# Designing a minibinder against a MerR family regulator

The surface covered by this binder is a mostly helical patch on a MerR family transcriptional regulator from Actinomycetes, where nonpolar side chains lie among charged ones. The binder has 67 residues and three helices. All structures and binding effects described here come from computation, not measurement.

Target sequence: MTAPGTRDGDPAGGRVERMDDPDFPVLTMSQAAALLGVQAAFLRSLDTAGVLQPHRSPGGHRRYSRHQLTLAARLRGLLDEGHTLASAEVILGLQDELADARADSERLQATVDRLRDRGTRE

Starting binder: LRRAYRRLRRLLLRALARTDDEDDARIIYNLIEFGRELYDAMRRGRGITRRTWRHFERFVRERLRSR

This is the structural model for those sequences.
């Protein structure tokens, strides 16, 4: 809304809160292809292969969520490195497992740091 | 890359603040978050190339110019 004329201390957060669904289907296939720098046929092939199945609008058109765009971008990059689709899927899974393990390690380290600060001398 | 990311994020945040259309606001918000995810993945070498970033940046600038 542009009518109020003020932006001081009022982030777009109120509207952003309702839009904070990373699985909401946002972009058409042509928009997704343009955004990622791929052909629409690439996105169709991922759907056909069952690797990335976007939502369908009532007219049957594909709509892609933010999570799906990230997945497609990661697959495109791995395929550009010479991996097959099957290998790219394995690599993505391993990358996700590694990220989870690193996050767990960071949480454990933060817990150790709190215990040292709270329960020990220093 | 860091400067390019920050400038693009700023443009998107300004566009988000100006739009009243809920569908457009949703798209812009998702472009902000997607840009962050792309930037982070590029820094970590997770299959996101500079070519993909350039396409994303072009897409954003063209969309904002149409407004």

Each candidate carries mutations in the binder and is compared with the reference, the best design so far, beginning with the starting binder.

## 1. Position 18

What is the expected effect of mutating arginine 18 to histidine?

Result: Binding is expected to stay about the same. Neither side chain at this helix 1 position keeps up any contact with the target, and the mutation is not retained.

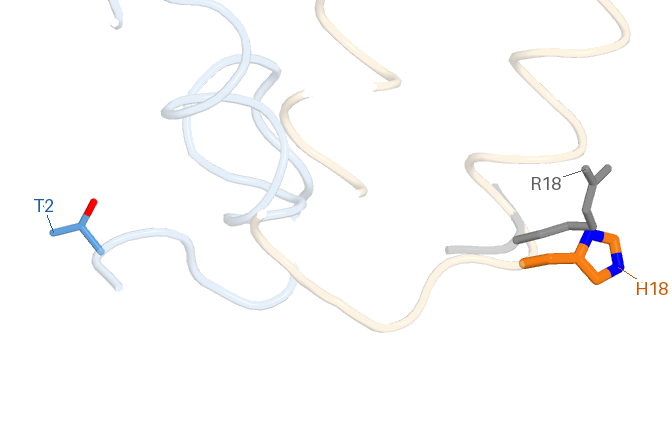
Arginine 18 (gray) to histidine (orange), with the target's Thr2 in blue. The close-ups each come from a single predicted structure, whose polar contacts are dashed; the text counts only contacts that most of the models share.

## 2. Positions 21, 30 and 37

Does changing aspartate 21 to serine, asparagine 30 to alanine and glutamate 37 to aspartate tighten the binder's hold?

Result: Seemingly not; its predicted grip loosens. Binder Asp21 has no lasting contact, but on helix 2, Asn30 hydrogen-bonds to target Arg66 and Glu37 forms a salt bridge with it. Alanine cannot make that hydrogen bond, a possible cause, though the candidate cannot be placed reliably on the target.

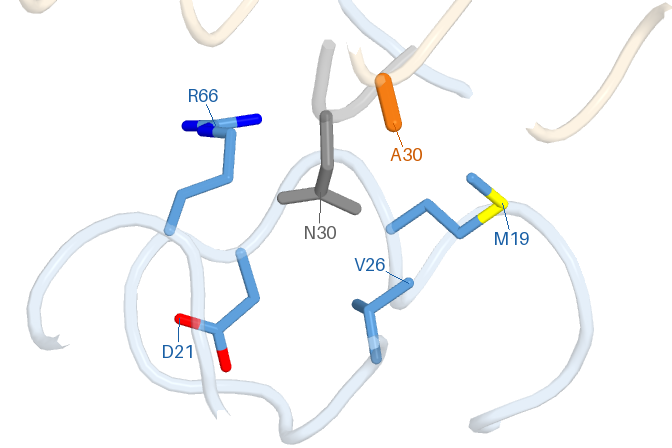
Asparagine 30 to alanine, with target Met19, Asp21, Val26 and Arg66.

## 3. Positions 16, 17 and 59

Is a candidate with leucine 16 to valine, alanine 17 to glutamate and phenylalanine 59 to arginine at least as good as the reference?

Result: No, it is predicted to fall far short. In the reference, Leu16 rests against target Val16, Ala17 has no regular partner, and Phe59 on helix 3 covers target Gln31, Ala34 and Leu35. A charge probably suits that largely nonpolar spot poorly, but the mutations come together and yield no dependable structure of the complex.

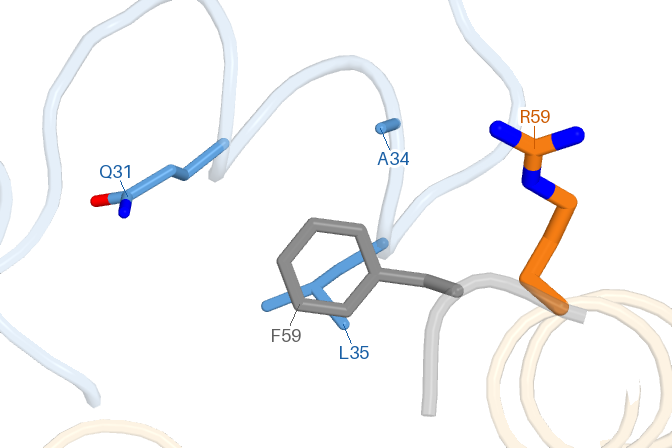
Phenylalanine 59 to arginine, with target Gln31, Ala34 and Leu35.

## 4. Position 30

How should asparagine 30 to serine affect binding?

Result: It is expected to diminish binding. Binder Asn30 both lies against target Arg66 and hydrogen-bonds to it. Serine is polar too, but may be too short to do the same; how this candidate docks is uncertain.

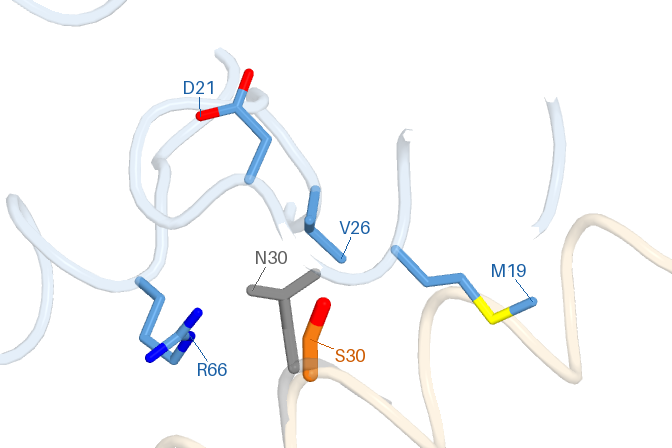
Asparagine 30 to serine, with target Met19, Asp21, Val26 and Arg66.

## 5. Positions 17 and 34

Does the binder hold on more tightly with alanine 17 to glycine and phenylalanine 34 to proline?

Result: Seemingly not; its modelled grip loosens greatly. Binder Phe34 reaches from helix 2 to target Leu35, Arg66, Leu69 and Thr70. Proline removes that ring, and both proline and glycine tend to destabilize helices, so packing and folding may both suffer. No clear binding arrangement emerges.

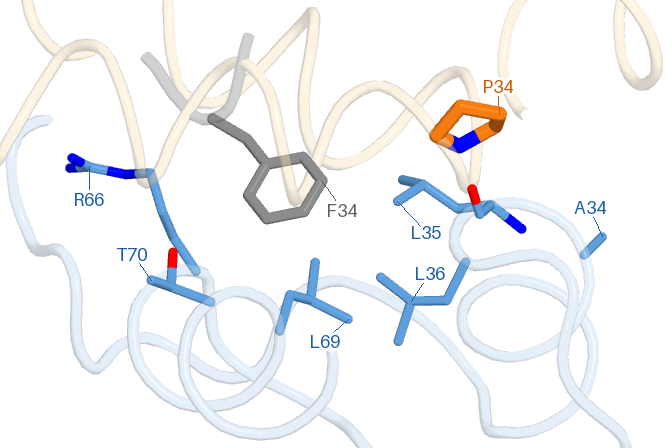
Phenylalanine 34 to proline, overlaid on the reference pose, with target Leu35, Arg66, Leu69 and Thr70.

## 6. Position 46

Does arginine 46 to lysine meet the standard of the reference?

Result: Yes, it roughly matches it in predicted binding. Arg46, in a binder loop, sits near the similarly positive target Arg74. Lysine keeps that charge and only grazes target Arg74 and Ala99. The reference stands.

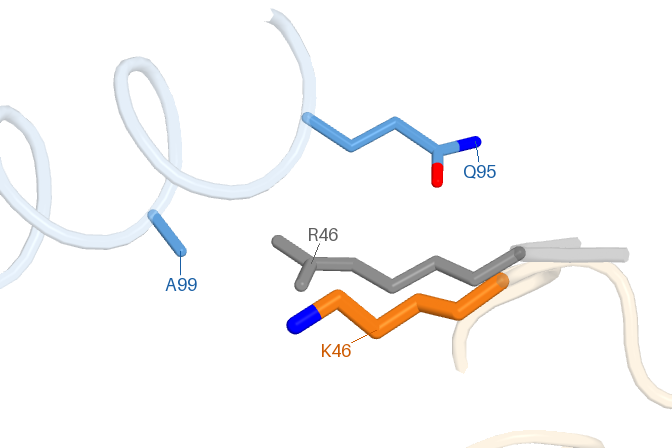
Arginine 46 to lysine, with target Gln95 and Ala99.

## 7. Position 20

What is aspartate 20 to proline expected to do to binding?

Result: Essentially no effect is expected. The binder's Asp20 only brushes target Arg15, and proline gives up even that. This loop position appears to contribute little, and the mutation is set aside.

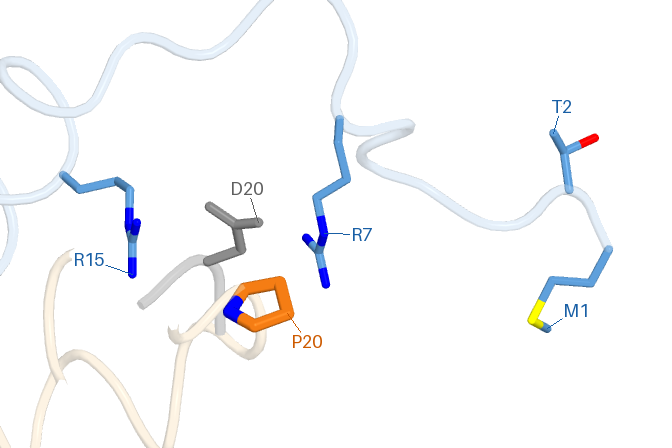
Aspartate 20 to proline, with target Met1, Thr2, Arg7 and Arg15.

## 8. Positions 20 and 37

Do aspartate 20 to asparagine and glutamate 37 to aspartate give a firmer hold?

Result: Seemingly not; the computed grip stays similar. The shorter binder Asp37 still forms the salt bridge to target Arg66. Binder position 20 loses its faint contact, while Arg46 settles against target Ala99. Neither mutation is kept, but the tolerance of Asp37 points further toward Asn30 as the cause of candidate 2's decline.

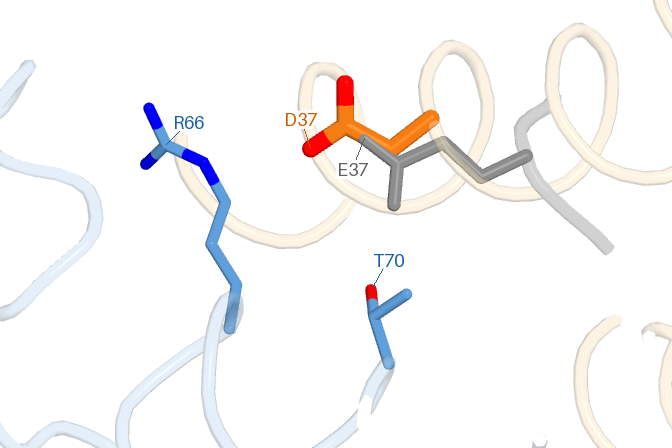
Glutamate 37 to aspartate, with target Arg66 and Thr70.

## 9. Positions 27, 29 and 34

Can isoleucine 27 to leucine, tyrosine 29 to isoleucine and phenylalanine 34 to glutamate together equal the reference?

Result: No, predicted binding falls far short. In the reference, Ile27 meets target Val26, while Tyr29 lies against target Val16, Met19 and Asp20 and hydrogen-bonds to the last. Removing that hydroxyl and putting a charge where Phe34 meets target leucines could both be costly. With no trustworthy placement, their shares are unknown.

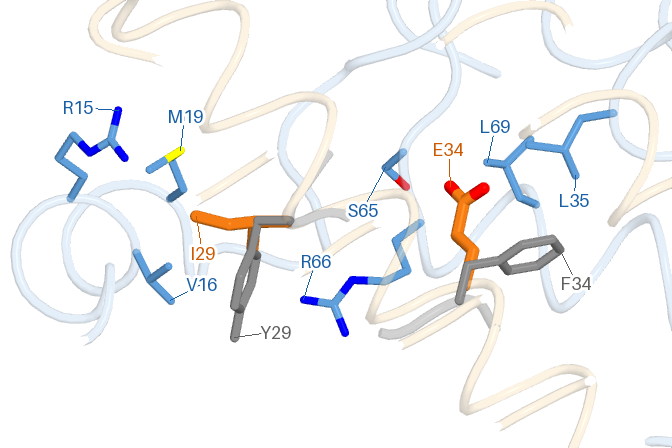
Phenylalanine 34 to glutamate and tyrosine 29 to isoleucine, overlaid on the reference pose, with target Val16, Met19, Leu35, Arg66 and Leu69.

## 10. Positions 18, 20 and 33

What effect is expected from arginine 18 to leucine, aspartate 20 to isoleucine and glutamate 33 to glutamine?

Result: Predicted binding hardly changes. Binder positions 18 and 20 remain peripheral, and Gln33 leans on target Arg66 as glutamate does, suggesting that this contact needs no negative charge. The starting binder remains the reference.

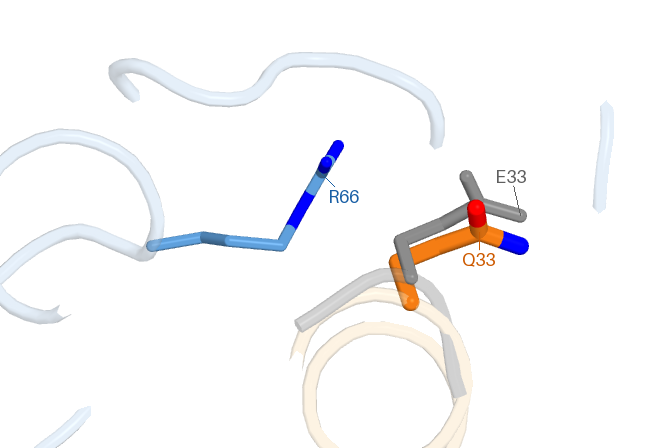
Glutamate 33 to glutamine, with target Arg66.

## 11. Positions 34 and 46

Does the candidate with phenylalanine 34 to isoleucine and arginine 46 to leucine hold the target more tightly?

Result: Seemingly yes; its predicted grip tightens. Binder Ile34 keeps the contacts with target Leu35, Arg66 and Leu69, though not Thr70. Binder Leu46 removes a positive charge near target Arg74 and rests against target Gln95. Relief of repulsion is plausible, since lysine brings no gain, but neither mutation is tested alone. Both enter the new reference.

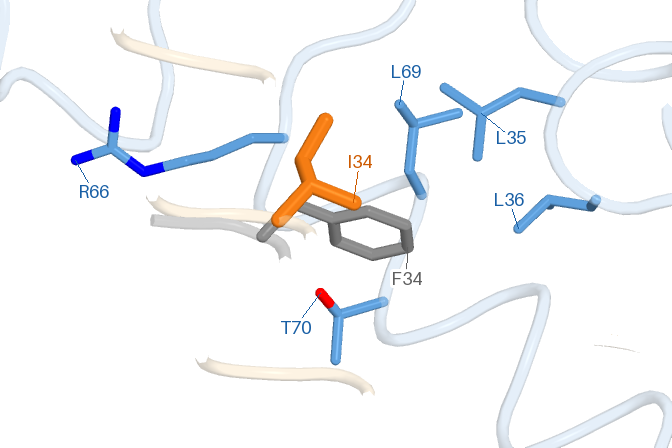
Phenylalanine 34 to isoleucine, with target Leu35, Leu36, Arg66, Leu69 and Thr70.

## 12. Position 59

Does phenylalanine 59 to leucine clear the bar set by the new reference?

Result: No, it is computed to fall far short. Leucine is still nonpolar, yet the candidate has no well-defined position on the target. Together with candidate 3, this suggests that target Gln31, Ala34 and Leu35 favor the breadth of an aromatic ring.

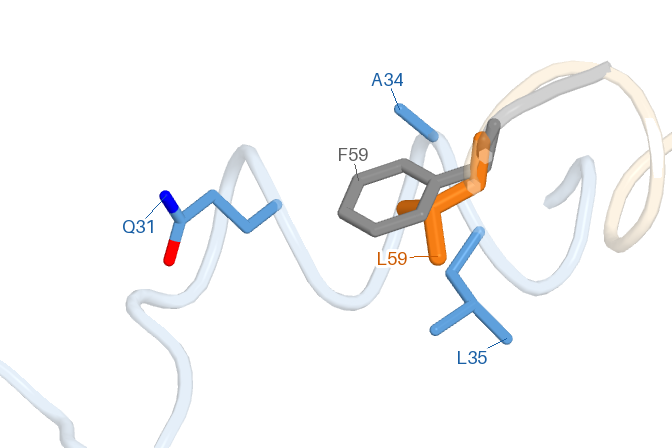
Phenylalanine 59 to leucine, overlaid on the reference pose, with target Gln31, Ala34 and Leu35.

## 13. Positions 22 and 25

How are glutamate 22 to leucine and alanine 25 to lysine expected to affect binding?

Result: They are expected to diminish it greatly. Early in binder helix 2, Glu22 has no persistent contact and Ala25 skims target Arg15 and Met19. Lysine might crowd this spot and repel the arginine, and losing glutamate makes the region more positive still. No reliable docking is available to confirm this.

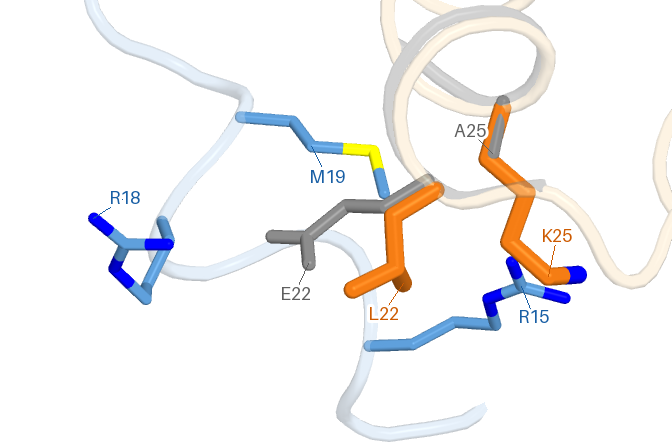
Glutamate 22 to leucine and alanine 25 to lysine, overlaid on the reference pose, with target Arg15, Arg18 and Met19.

## 14. Position 63

Does arginine 63 to phenylalanine strengthen the hold?

Result: Seemingly yes; modelled binding is tighter. Arg63 on binder helix 3 only just reaches target Gln31, and phenylalanine has no consistent target partner, so the contacts do not explain the gain. Phe63 joins the reference.

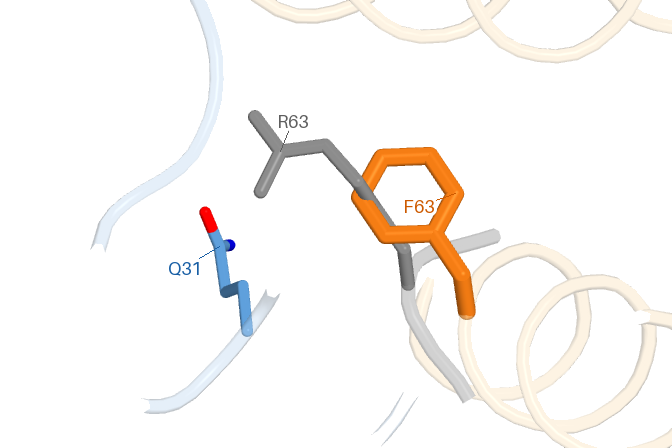
Arginine 63 to phenylalanine, with target Gln31.

## 15. Positions 17, 27 and 48

Does a candidate with alanine 17 to arginine, isoleucine 27 to tyrosine and isoleucine 48 to valine measure up to the reference?

Result: Yes, and it is predicted to surpass it. Binder position 17 still has no stable contact. Tyr27 lightly touches target Leu27, Gln31 and Leu35, where isoleucine grazes Val26 and Leu27. In the binder's loop, Val48 preserves the packing against target Ala73 and Arg74.

The binder also shifts, bringing its Arg26, Leu31 and Leu38 against target Met19, Leu35 and Leu36, respectively. Its Arg26 leaves target Phe24, its Phe59 leaves target Gln31, and its Phe56 loses a backbone hydrogen bond to target Leu35. The added nonpolar packing may outweigh those losses, though no single mutation can be credited. All three are carried forward.

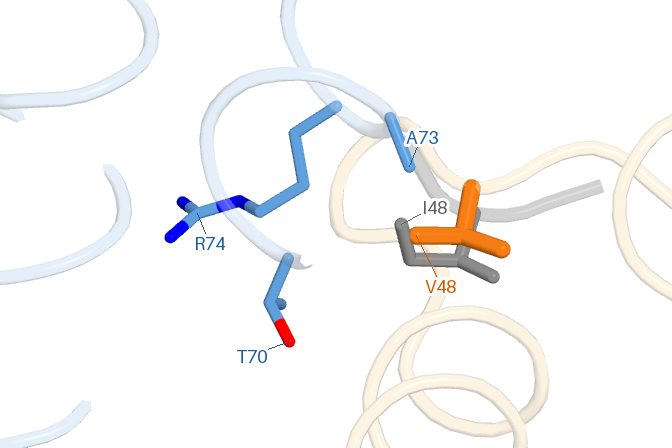
Isoleucine 48 to valine, with target Thr70, Ala73 and Arg74.

## 16. Positions 37, 41 and 52

What should glutamate 37 to aspartate, alanine 41 to methionine and threonine 52 to serine do to binding?

Result: They are expected to diminish it sharply. The binder docks differently. Its Glu37, which in this reference hydrogen-bonds to target Thr70, gives way to an aspartate that merely skims target Arg66 and Thr70. Binder Met41 grazes target Ala73 instead of Thr70. On helix 3, Ser52 trades light contacts with target Leu36 and Ala73 for packing against Leu35 and a hydrogen bond to its backbone. Since Asp37 is tolerated in candidate 8, the rearrangement may matter more than the shorter acid.

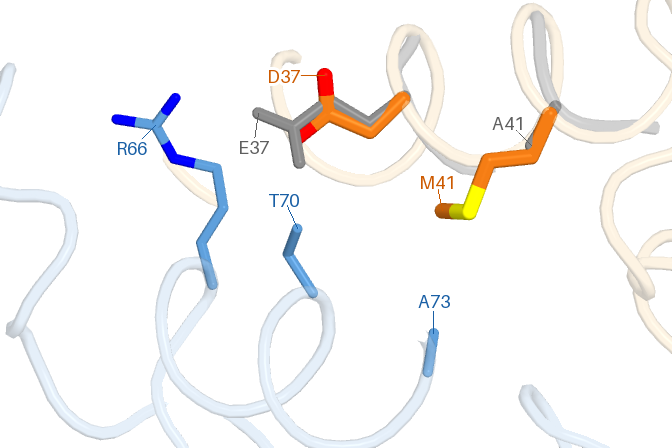
Glutamate 37 to aspartate and alanine 41 to methionine, with the reference overlaid on the new pose beside target Arg66, Thr70 and Ala73.

## 17. Position 48

Is the target held more firmly after valine 48 to alanine?

Result: Seemingly not; the predicted grip loosens. Alanine scarcely reaches target Ala73 and Arg74, where valine fits snugly. The binder shifts, gaining contacts with target Phe24, Val26 and Leu27 but losing the packing of its own Asn30, Leu31 and Leu38. Valine or isoleucine appears to supply bulk that anchors this loop.

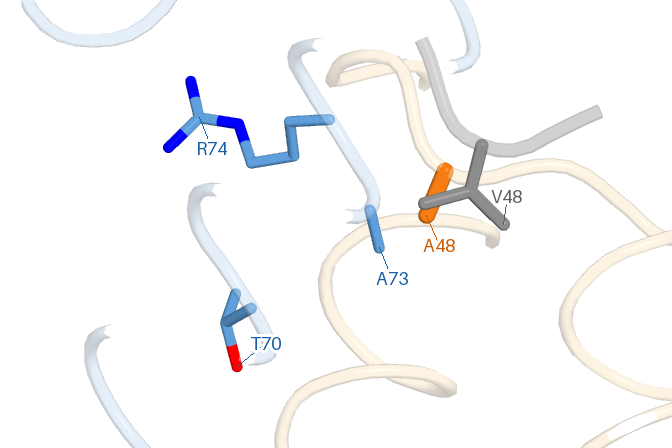
Valine 48 to alanine, with target Thr70, Ala73 and Arg74.

## 18. Positions 52 and 55

Do threonine 52 to serine and histidine 55 to threonine leave the binder at least as good as the reference?

Result: No, it is predicted to fall far short. His55 on binder helix 3 lies against target Leu36 and Gly37 and hydrogen-bonds to the backbone of Ala34 and Gly37. Threonine only rests on target Ala34, and the binder sits differently. As in candidate 16, binder Ser52 bonds to the backbone of target Leu35, so the serine may share responsibility with the lost histidine.

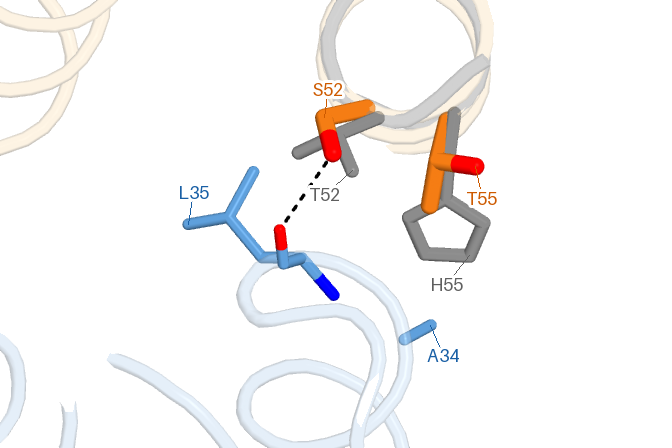
Histidine 55 to threonine and threonine 52 to serine, with the reference overlaid on the new pose beside target Ala34 and Leu35.

## 19. Positions 30 and 41

What is the expected effect of asparagine 30 to alanine with alanine 41 to methionine?

Result: The pair is expected to diminish binding. Binder Ala30 meets target Val26 and loses the hydrogen bond to Arg66. Binder Met41 presses against target Thr70 and Arg74, where alanine hardly reaches Thr70. As the binder shifts, its Tyr27 gains packing while its Leu31, Leu38 and Leu46 lose some. The decline fits the other Asn30 replacements, although methionine may contribute.

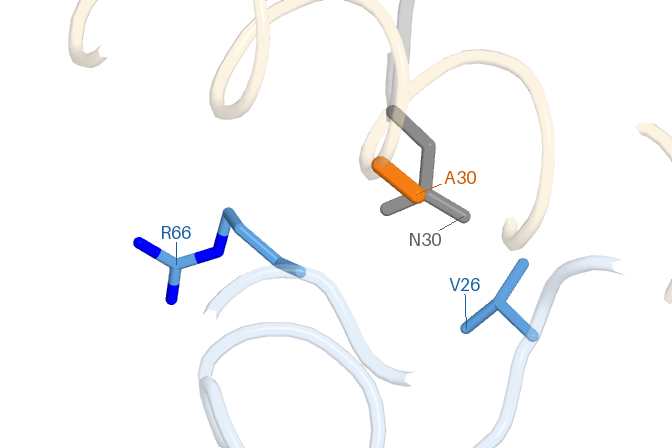
Asparagine 30 to alanine, with target Val26 and Arg66.

## Which design comes out best?

Candidate 15 is best overall, with predicted binding far better than the start and a confidently modelled interface. It carries alanine 17 to arginine, isoleucine 27 to tyrosine, phenylalanine 34 to isoleucine, arginine 46 to leucine, isoleucine 48 to valine and arginine 63 to phenylalanine.

Final binder: LRRAYRRLRRLLLRALRRTDDEDDARYIYNLIEIGRELYDAMRRGLGVTRRTWRHFERFVREFLRSR

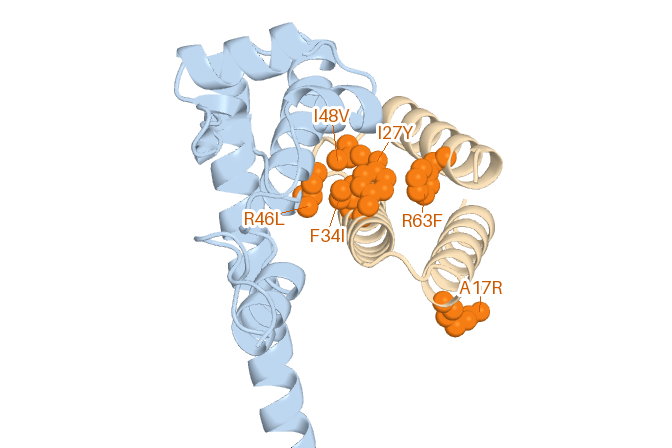
The final complex, with the target pale blue, the binder pale orange and side chains that differ from the start as orange spheres.

## What does this target want from a binder?

The predictions favor nonpolar cover for target Leu35, Leu36 and Leu69, supplied by binder Leu31, Ile34, Leu38, Phe56 and an aromatic ring at position 59. Around it they favor polar groups with enough reach to form hydrogen bonds: binder Asn30 to target Arg66 and, on less direct evidence, binder Tyr29 to target Asp20, binder Glu37 to target Thr70, and binder His55 to the target backbone. Near target Arg74, they favor a branched nonpolar side chain at binder position 48 and, tested only alongside Ile34, leucine at 46. Binder Phe63 helps for reasons that remain unclear, while positions 18 and 20 tolerate varied residues.

The predictions argue against shrinking binder Asn30, Val48 or Phe59. From combined mutations only, they also caution against charge at 34 or 59, proline at 34, lysine at 25, methionine at 41, serine at 52 and threonine at 55.